Side chains at an antibody interface with a glyoxalase-like protein

A proline in a surface loop marks this site on a glyoxalase-like domain-containing protein from Actinomycetota. Both chains of an antibody Fv, VH and VL, reach its ring. Every statement about binding here comes from a prediction of the interface, so structures and outcomes alike are computed, not measured.

Target: MTTLWTLGCDAADPHRLAAFWALALGYVPEPGYDEPDGASIVDPEGRAPAISFLRVPEPKTAKNRMHVDVRVGSEPAIRVKVAELEAAGATFVRDHRYGPDLSHVVMLDPEGNEFCVA

Starting Fv: VH: EVQLVQSGAEVKKPGASVKVSCKASGYTARNHYAHWVRQAPGQGLEWIGGILLNFPWTKYRQKFQGRVTMTADTSTSTVYMELSSLRSEDTAVYYCARARFIRDGGRRHLVYGVWGQGTLVTVSS VL: DVQVTQSPSSLSASVGDRVTITCRSSQSLINDYGNNRLSWYLHKPGKAPQLLIYEASYRASGVPDRFSGSGSGTDFTLTISSLQPEDFATYYCMQDRYLTLTFGQGTKVEIK

Folding the sequences together gives this model.
Amino acid sequence: MTTLWTLGCDAADPHRLAAFWALALGYVPEPGYDEPDGASIVDPEGRAPAISFLRVPEPKTAKNRMHVDVRVGSEPAIRVKVAELEAAGATFVRDHRYGPDLSHVVMLDPEGNEFCVA
Amino acid sequence: EVQLVQSGAEVKKPGASVKVSCKASGYTARNHYAHWVRQAPGQGLEWIGGILLNFPWTKYRQKFQGRVTMTADTSTSTVYMELSSLRSEDTAVYYCARARFIRDGGRRHLVYGVWGQGTLVTVSS
Amino acid sequence: DVQVTQSPSSLSASVGDRVTITCRSSQSLINDYGNNRLSWYLHKPGKAPQLLIYEASYRASGVPDRFSGSGSGTDFTLTISSLQPEDFATYYCMQDRYLTLTFGQGTKVEIK
């Protein structure tokens, strides 16, 4: 038996950031959640935890100490996902490879939060 | 004080299509989930599918996949359900339902407590 | 796919009787916040379904306190402590845990 958990993210624009991460993960807006200073997204299949976004006044000033890995598996799938996320406002940072094999791509979300596509 | 008003009864022949509307008044929620549910004579309540207004999400029960299309007009707060290739077993009362939020102290609860009045669709030769 | 099964399919009862209806889900209906995504509805011919109980145990506004809900996870019960003439109807449980709605097959409560 494991403890239930959800992910909370501070944001300058919680609705924009929630929309980006819904696209990234295939999540949808949480039913009935309608807050001016907050947003929440859920896995429609119920397998992974909900993610919430709360407006805060503090800007991001340092690299994330925790980040999300968007898992898509193969290098072709990684390339497709990276292009999709760039079109939605993410910024490409760099590739990481082990020999010839692409391990992951580091990106920034629209608010500059680091995450990986792997 | 959300009210859902559905379009009027329809009589259709087998093979035709029907489009039922459901207009909300008094609704201001940003994330507006709507569902269609039907009851055929002598049968229980059966979910047909759902749509989210202001976000590209629809989901249909598998047995209706390929025959049902749900759309929304956010400017009028109206959702539509179109069912094609009608059969006599599609004779039913069709209901729309929309989620609303109940606040109880510091807690928020999603409920499907707001329903349209129902639309009778009769499919007969 | 989540399956939801009610028992019994029908029952006959008299005014004043205590009535219980059970609902079993093939999967847990507890969401990420620990809330049970199960509701109970009353349905009469010619009327829209009426919400009675949400989140397994909360009465909707205006619902008499003779209606109560209990259970968690996969097993749920609706209880009517003292049946009234207006309570003869068909009752449905419904899950919405996975953004889709699944109704039980219904329980018809008939006058004996």

Numbering runs sequentially along each chain, and binder residues carry the label VH or VL. The proline is target Pro31, met at the start by VH Tyr33, VH Leu110 and VL Leu99. Nearby, target Val28 and Pro29 offer more nonpolar surface, while target Glu30, Asp34 and Glu35 offer negative charge.

Design 1. The replacement VH p.Trp57Leu shrinks a CDR-H2 side chain that rests on target Val28. Against the target, this variant is predicted to perform worse than the starting Fv, which remains the best design so far. Leucine still reaches target Val28, but VH Phe55 loses target Ala22 and VH Arg30 loses target His15. The broad indole may help position its neighbours as well as cover the valine.

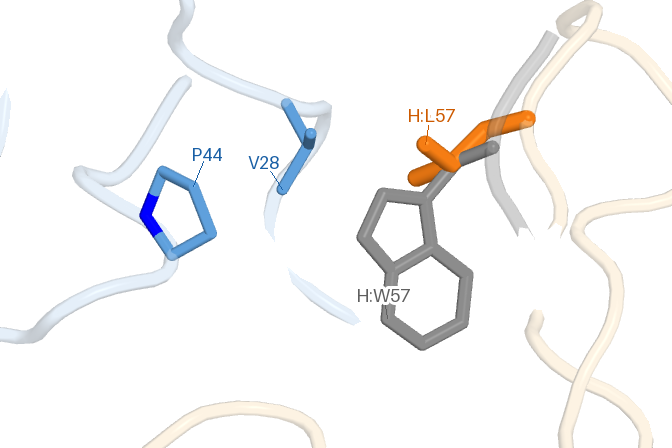
VH p.Trp57Leu beside target Val28 and Pro44, with the old side chain gray, the new one orange and target residues blue. Here and below, any dashes link polar atoms that lie close in one sampled model; some don't hold up in repeat predictions, and the text doesn't count them.

Design 2. In CDR-H3, VH p.Phe101Val replaces a ring that only grazes target Gly32 and Glu35. The computed verdict is a large gain, and the replacement is carried forward. Valine settles against target Gly32. Glycine leaves its backbone exposed, and a compact side chain probably fits against it more easily than a bulky ring does.

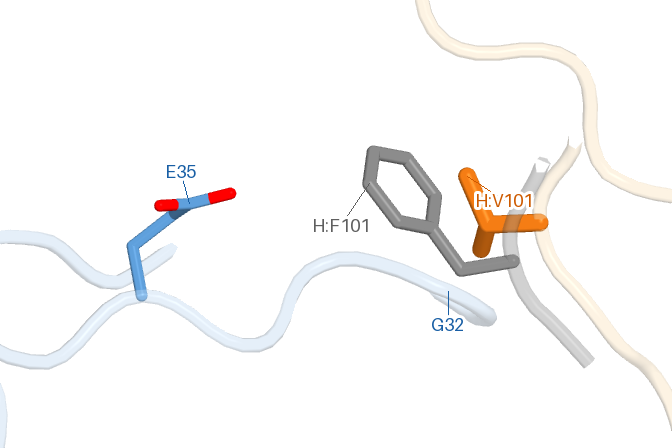
VH p.Phe101Val beside target Gly32 and Glu35.

Design 3. VH p.Leu53Pro in CDR-H2 and VH p.Ala99Asn in CDR-H3 change two residues with no lasting hold on the target. The binder bearing both is predicted to engage more tightly than the best design so far, and both are kept. VH Pro53 stays off the target, VH Asn99 brushes target Pro31 and Gly32, and VH Asn31 gains a backbone-to-backbone hydrogen bond with target Gly32. Better loop shape is a plausible cause, though neither replacement can be credited alone.

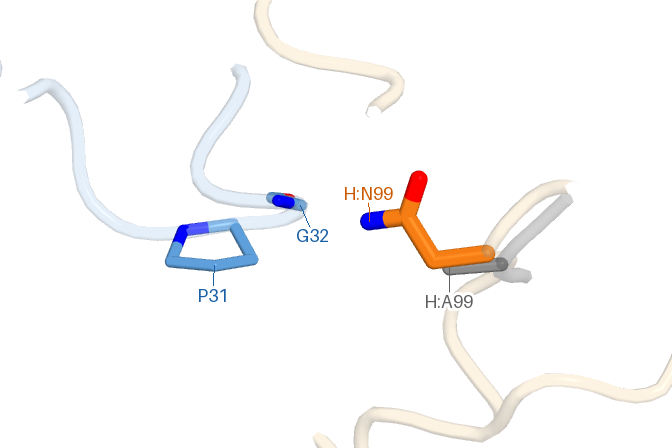
VH p.Ala99Asn beside target Pro31 and Gly32.

Design 4. VH p.Ala29Ser adds a hydroxyl to a CDR-H1 residue lying against target Asp34. In the prediction, this variant performs on par with the best design so far, and it is set aside. Serine keeps the contact and hydrogen-bonds to the aspartate, but the backbone of VH Arg30 loses its own bond to that residue. One polar interaction seems simply to substitute for another.

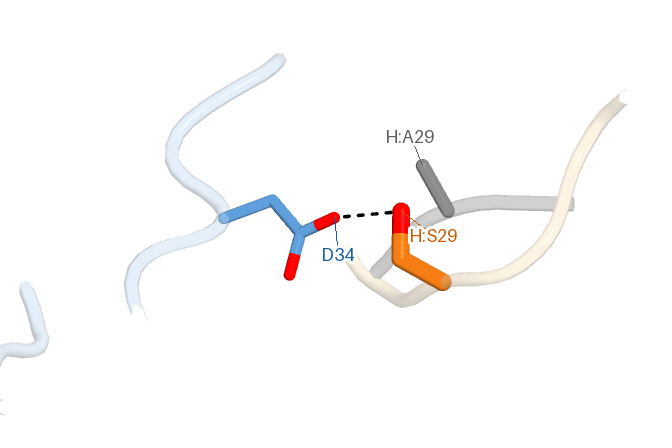
VH p.Ala29Ser beside target Asp34.

Design 5. This design combines VH p.Phe55Tyr, VH p.Asn99Asp, VH p.Val101Phe and VL p.Asp32Trp. Beforehand, VH Phe55 in CDR-H2 covers target Ala22, Val28 and Pro29, VH Asn99 skims target Pro31 and Gly32, and VH Val101 meets that glycine. VL Asp32 in CDR-L1 touches target Pro49 and hydrogen-bonds to the backbone of target Ala50. The predicted verdict is a large loss. VH Tyr55 trades target Ala22 for a bond to the backbone of target Tyr27, while VH Asp99 and VH Phe101 make only glancing contact. VL Trp32 lies on target Val42, Pro49 and Ala50 without the hydrogen bond, and VH Arg103 loses its salt bridge to target Glu35. Reversing design 2 probably contributes, but its share is unknown.

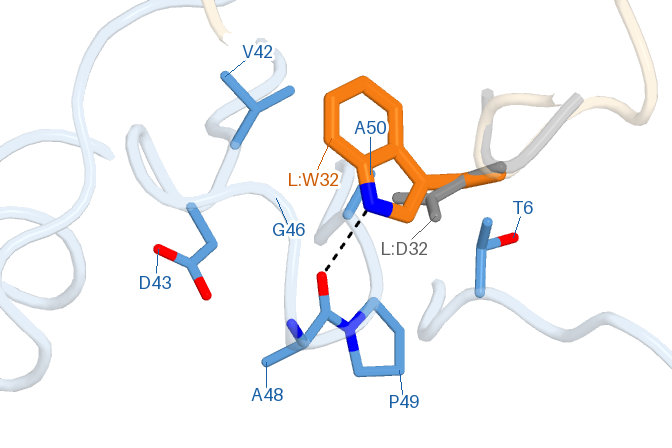
VL p.Asp32Trp among target residues including Val42, Pro49 and Ala50.

Design 6. VH p.Val111Asn puts an amide at a CDR-H3 position that makes no persistent target contact. The binder bearing it is expected to engage about as tightly as the best design so far, which stays unchanged. Asparagine also remains off the target. VH Arg30 no longer leans on target His15 and Asp34, apparently at little cost.

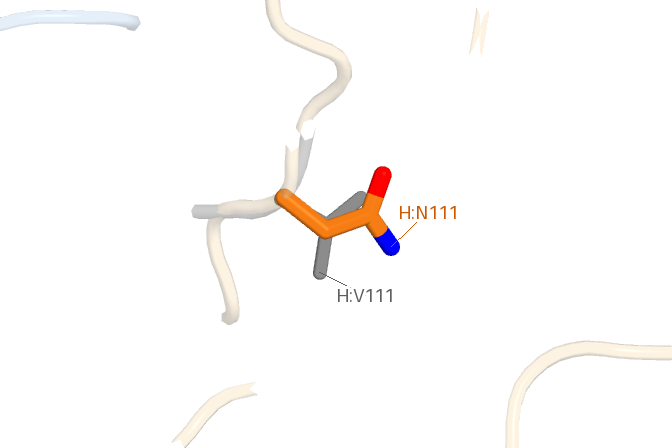
VH p.Val111Asn, with no target residue near enough to draw.

Design 7. VH p.Tyr33Trp comes with VH p.Arg103Tyr. The original CDR-H1 tyrosine touches target Pro31 and hydrogen-bonds to the backbone of target Pro29, while the CDR-H3 arginine pairs with target Glu35. Against the target, the variant is computed to perform worse than the best design so far. VH Trp33 covers target Val28 and Pro31 but lacks the hydrogen bond, and VH Tyr103 hardly reaches the glutamate. Either polar loss could matter, and a new salt bridge from VH Lys59 to target Glu45 does not make up the difference.

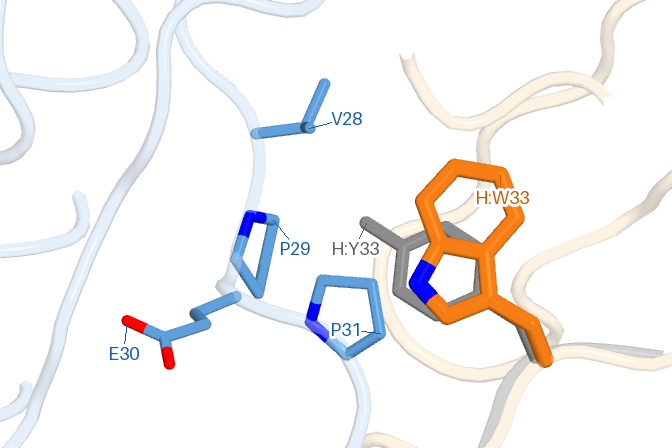
VH p.Tyr33Trp beside target Val28, Pro29, Glu30 and Pro31.

Design 8. VH p.Asp104Val removes a charge from a CDR-H3 residue with no regular target partner. The computed verdict is neutral, and the aspartate stays. Valine finds no partner either, which probably explains why such different side chains fare alike.

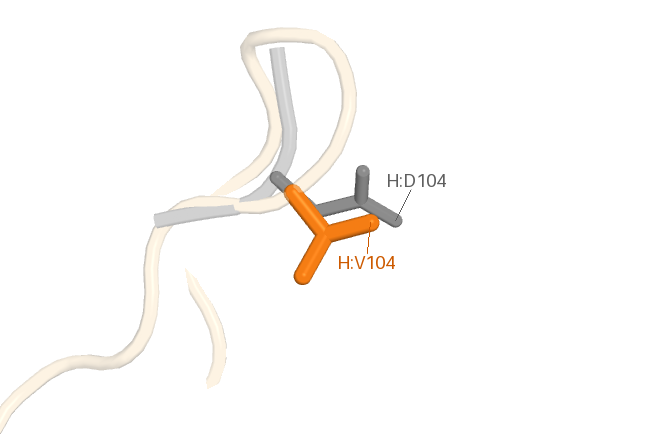
VH p.Asp104Val, with no target residue close enough to show.

Design 9. VH p.Ala29Ser and VH p.Val111Asn return alongside VL p.Asn31Asp and VL p.Tyr33Arg in CDR-L1. VH Ala29 touches target Asp34, VH Val111 lies off the interface, and VL Asn31 grazes target Leu4. VL Tyr33 rests on target Thr6 and Glu30, hydrogen-bonding to the latter. The binder bearing all four is predicted to engage more tightly than the best design so far, and all are carried forward. VL Arg33 lies along target Glu30 and forms a salt bridge with it, while contacts at the other three positions are unchanged. VH Arg108 gains a bond to the backbone of target Gly32. The charge pair is an attractive explanation, since each VH replacement is neutral alone, but this design does not isolate it.

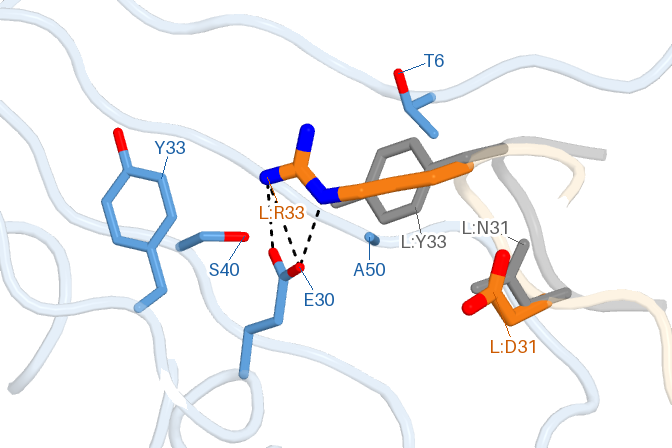
VL p.Tyr33Arg and VL p.Asn31Asp near target Thr6, Glu30, Tyr33, Ser40 and Ala50.

Design 10. VL p.Arg33Ile exchanges the arginine paired with target Glu30 for a branched hydrocarbon. Against the target, this variant is predicted to perform worse than the best design so far. Isoleucine leaves the glutamate and merely brushes target Leu4, and VH Arg108 loses its bond to target Gly32. The new side chain appears too short to reach the glutamate and has no polar group to offer it.

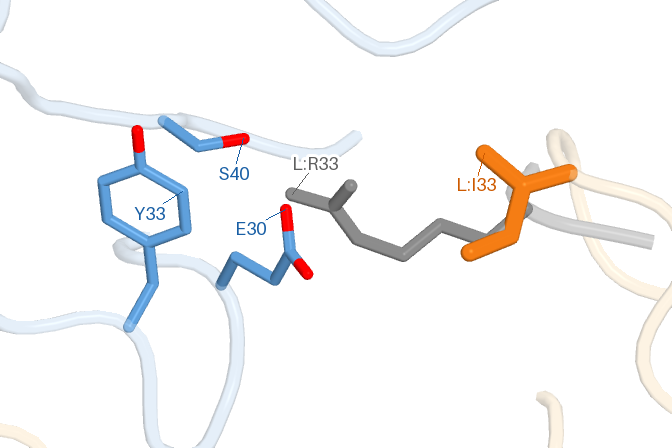
VL p.Arg33Ile near target Glu30, Tyr33 and Ser40.

Design 11. VL p.Tyr98Phe removes the hydroxyl from a CDR-L3 ring lying over target Glu45 and Gly46. The predicted verdict is neutral, so tyrosine stays. Phenylalanine keeps both contacts, suggesting that the ring does the work. VH Lys59 gains a salt bridge to target Glu45 and VL Arg97 a bond to the backbone of target Gly46, without evident net benefit.

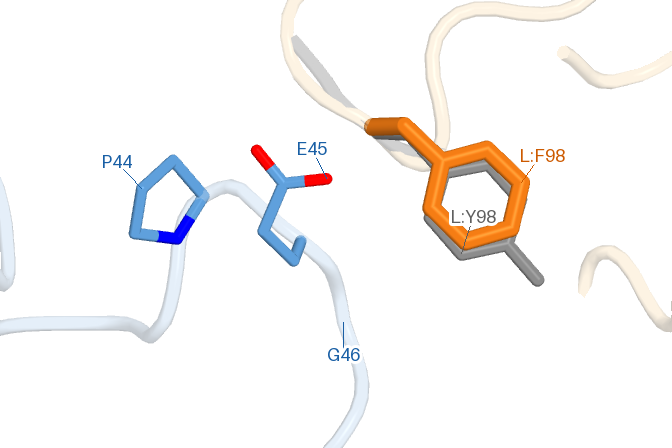
VL p.Tyr98Phe beside target Pro44, Glu45 and Gly46.

Design 12. VH p.Lys59Ala trims a CDR-H2 lysine that skims target Glu45, and VL p.Arg33Asn shortens the partner of target Glu30. The binder bearing both is expected to engage less tightly than the best design so far. VH Ala59 is out of contact. VL Asn33 hydrogen-bonds to target Glu30 but gives up the packing and the salt bridge, and VH Arg108 again loses its bond to target Gly32. A hydrogen bond alone may be too little here, although the missing lysine could also count.

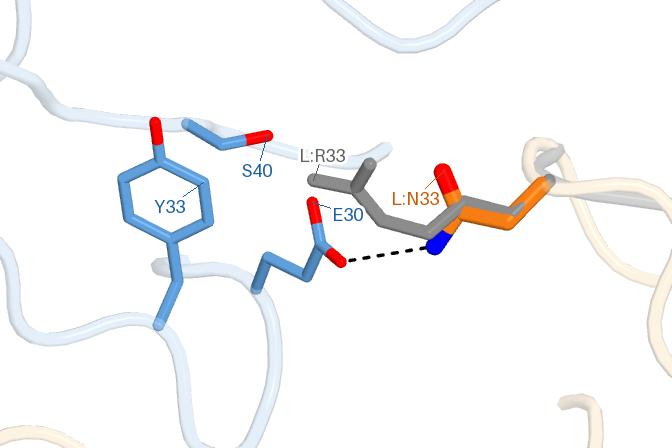
VL p.Arg33Asn near target Glu30, Tyr33 and Ser40.

Design 13. The replacements are VH p.Ser29Phe, VH p.Phe55Tyr, VH p.Asn99Ala and VL p.Asp32Trp. In that order, the old residues meet target Asp34, cover target Ala22, Val28 and Pro29, graze target Pro31 and Gly32, and bond to target Ala50. The computed verdict is a loss. VH Phe29 and VH Ala99 hold no contact, and VH Tyr55 again exchanges target Ala22 for the backbone of target Tyr27. VL Trp32 spreads over target Glu30, Pro31, Val42 and Ala50, bonding to the glutamate instead of the alanine. It may crowd VL Arg33, which stops lying along that glutamate, but the four effects cannot be separated.

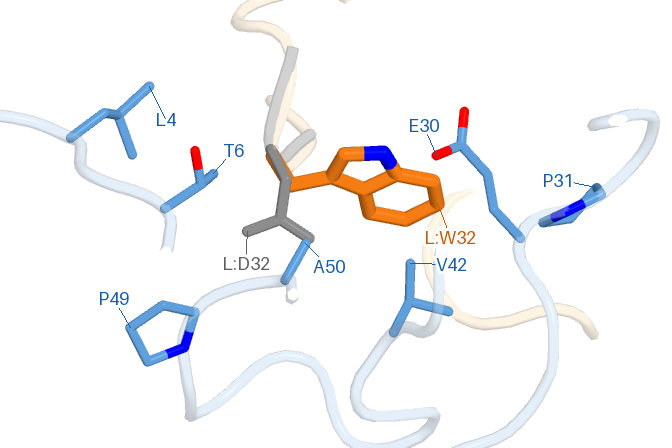
VL p.Asp32Trp among target residues including Glu30, Pro31, Val42 and Ala50.

Design 14. VH takes p.Asn31Leu, p.Phe55His, p.Trp57Met and p.Asn99Leu together. VH Asn31 in CDR-H1 touches target Pro29 and bonds to the backbone of target Gly32 and Tyr33. The two aromatic rings share target Val28, and VH Asn99 brushes target Pro31 and Gly32. This variant is predicted to perform far worse than the best design so far. Its placement on the target is too uncertain to read new contacts. Removing amides and aromatic cover at once plausibly undermines the VH side of the interface.

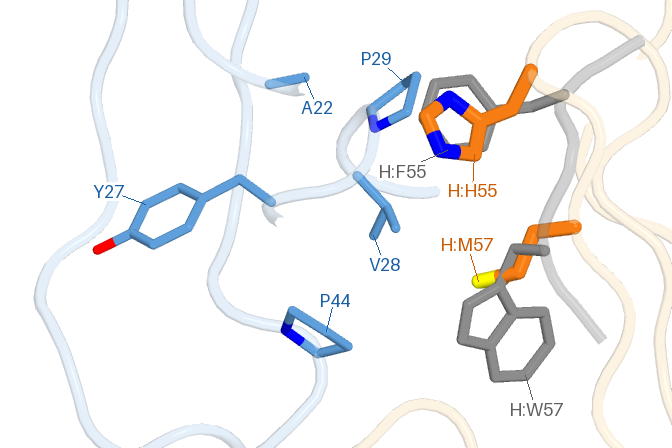
VH p.Phe55His and VH p.Trp57Met near target Ala22, Tyr27, Val28, Pro29 and Pro44.

Design 15. VL p.Arg33Trp puts an indole in place of the arginine that pairs with target Glu30. The binder bearing it is modelled to engage about as tightly as the best design so far, and arginine is retained. Tryptophan forms no salt bridge but covers target Glu30, Val42 and Ala50, while VL Asp32 picks up target Pro49. Positive charge therefore seems dispensable if a large side chain supplies enough contact.

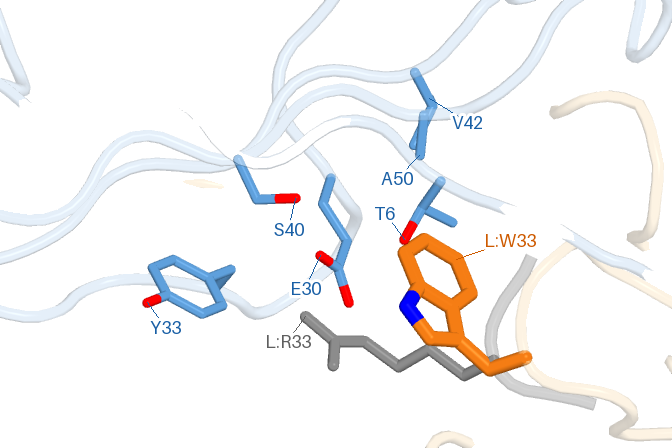
VL p.Arg33Trp among target residues including Glu30, Val42 and Ala50.

Design 16. VH p.Ser29Tyr enlarges the residue beside target Asp34, and VL p.Leu99Ala shortens a CDR-L3 leucine spanning target Val28, Pro31 and Pro44. The predicted verdict is a large loss. VH Tyr29 still meets the aspartate, but VL Ala99 keeps only target Pro44, adding a backbone hydrogen bond to it. VH Tyr33 and VH Arg108 lose their bonds to the target backbone. A gap left by the leucine is a likely cause, though the tyrosine may contribute.

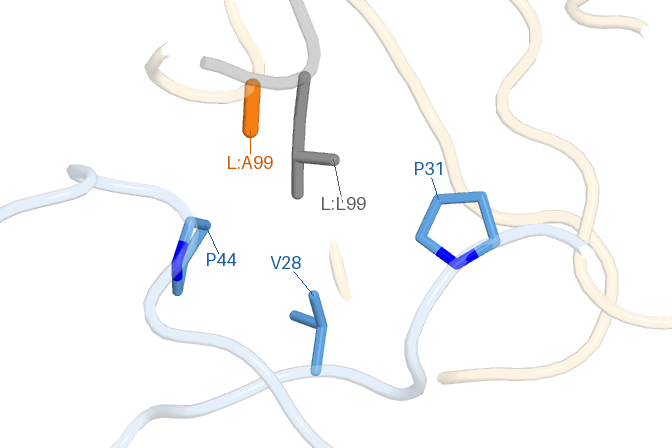
VL p.Leu99Ala beside target Val28, Pro31 and Pro44.

Design 17. VH p.Asn31His, VH p.Phe55Arg and VH p.Arg108Thr join VL p.Arg97Thr. Beforehand, VH Asn31 and the CDR-H3 residue VH Arg108 both hold target Gly32 and Tyr33, VH Phe55 covers the patch around target Val28, and VL Arg97 in CDR-L3 grazes target Gly46. The binder bearing these is predicted to engage far less tightly than the best design so far. No reliable arrangement of the complex emerges, so contacts cannot explain the result. Charge on a nonpolar patch and disturbed hydrogen bonding are reasonable suspects.

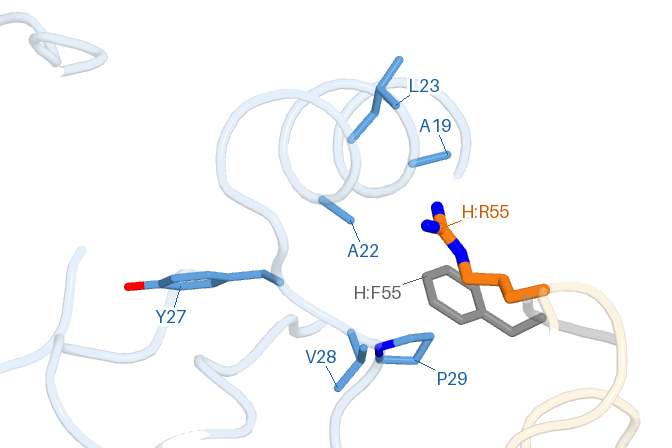
VH p.Phe55Arg among target residues including Ala22, Val28 and Pro29.

The best overall is design 9, predicted to bind far better than the starting Fv. Its VH carries p.Ala29Ser, p.Leu53Pro, p.Ala99Asn, p.Phe101Val and p.Val111Asn, and its VL carries p.Asn31Asp and p.Tyr33Arg.

Final Fv: VH: EVQLVQSGAEVKKPGASVKVSCKASGYTSRNHYAHWVRQAPGQGLEWIGGILPNFPWTKYRQKFQGRVTMTADTSTSTVYMELSSLRSEDTAVYYCARNRVIRDGGRRHLNYGVWGQGTLVTVSS VL: DVQVTQSPSSLSASVGDRVTITCRSSQSLIDDRGNNRLSWYLHKPGKAPQLLIYEASYRASGVPDRFSGSGSGTDFTLTISSLQPEDFATYYCMQDRYLTLTFGQGTKVEIK

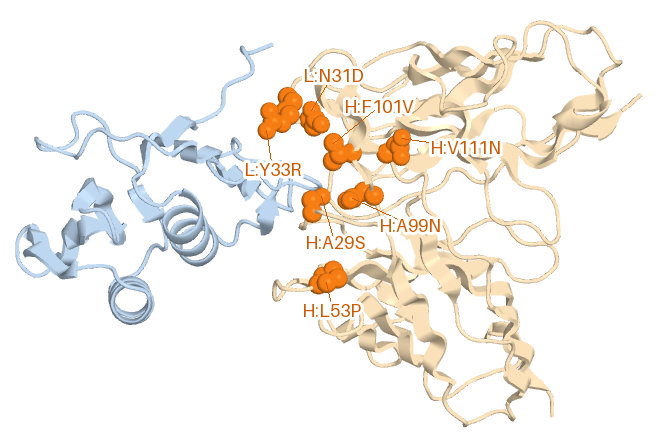
The whole final complex, with the target pale blue, the binder pale orange and side chains that differ from the start as orange spheres.

The predictions favour a binder that closely follows the target from Val28 to Glu35. Single replacements give the clearest guidance: compact valine at VH 101 against target Gly32, broad tryptophan at VH 57 over target Val28, and a large side chain, arginine or tryptophan, at VL 33 along target Glu30.

Combined replacements suggest, less firmly, keeping VH Phe55 and VL Leu99 on the nonpolar surface, VH Asn31, VH Tyr33, VH Arg108 and VL Asp32 as hydrogen-bond partners for the target backbone, and VH Arg103 opposite target Glu35. VH 104, VH 111 and VL 98 tolerate the replacements tried. The predictions disfavour a bulky ring at VH 101, the shorter side chains tried at VH 57, VL 33 and VL 99, and designs that give up nonpolar cover or established polar bonds, even when a new hydrogen bond appears in exchange.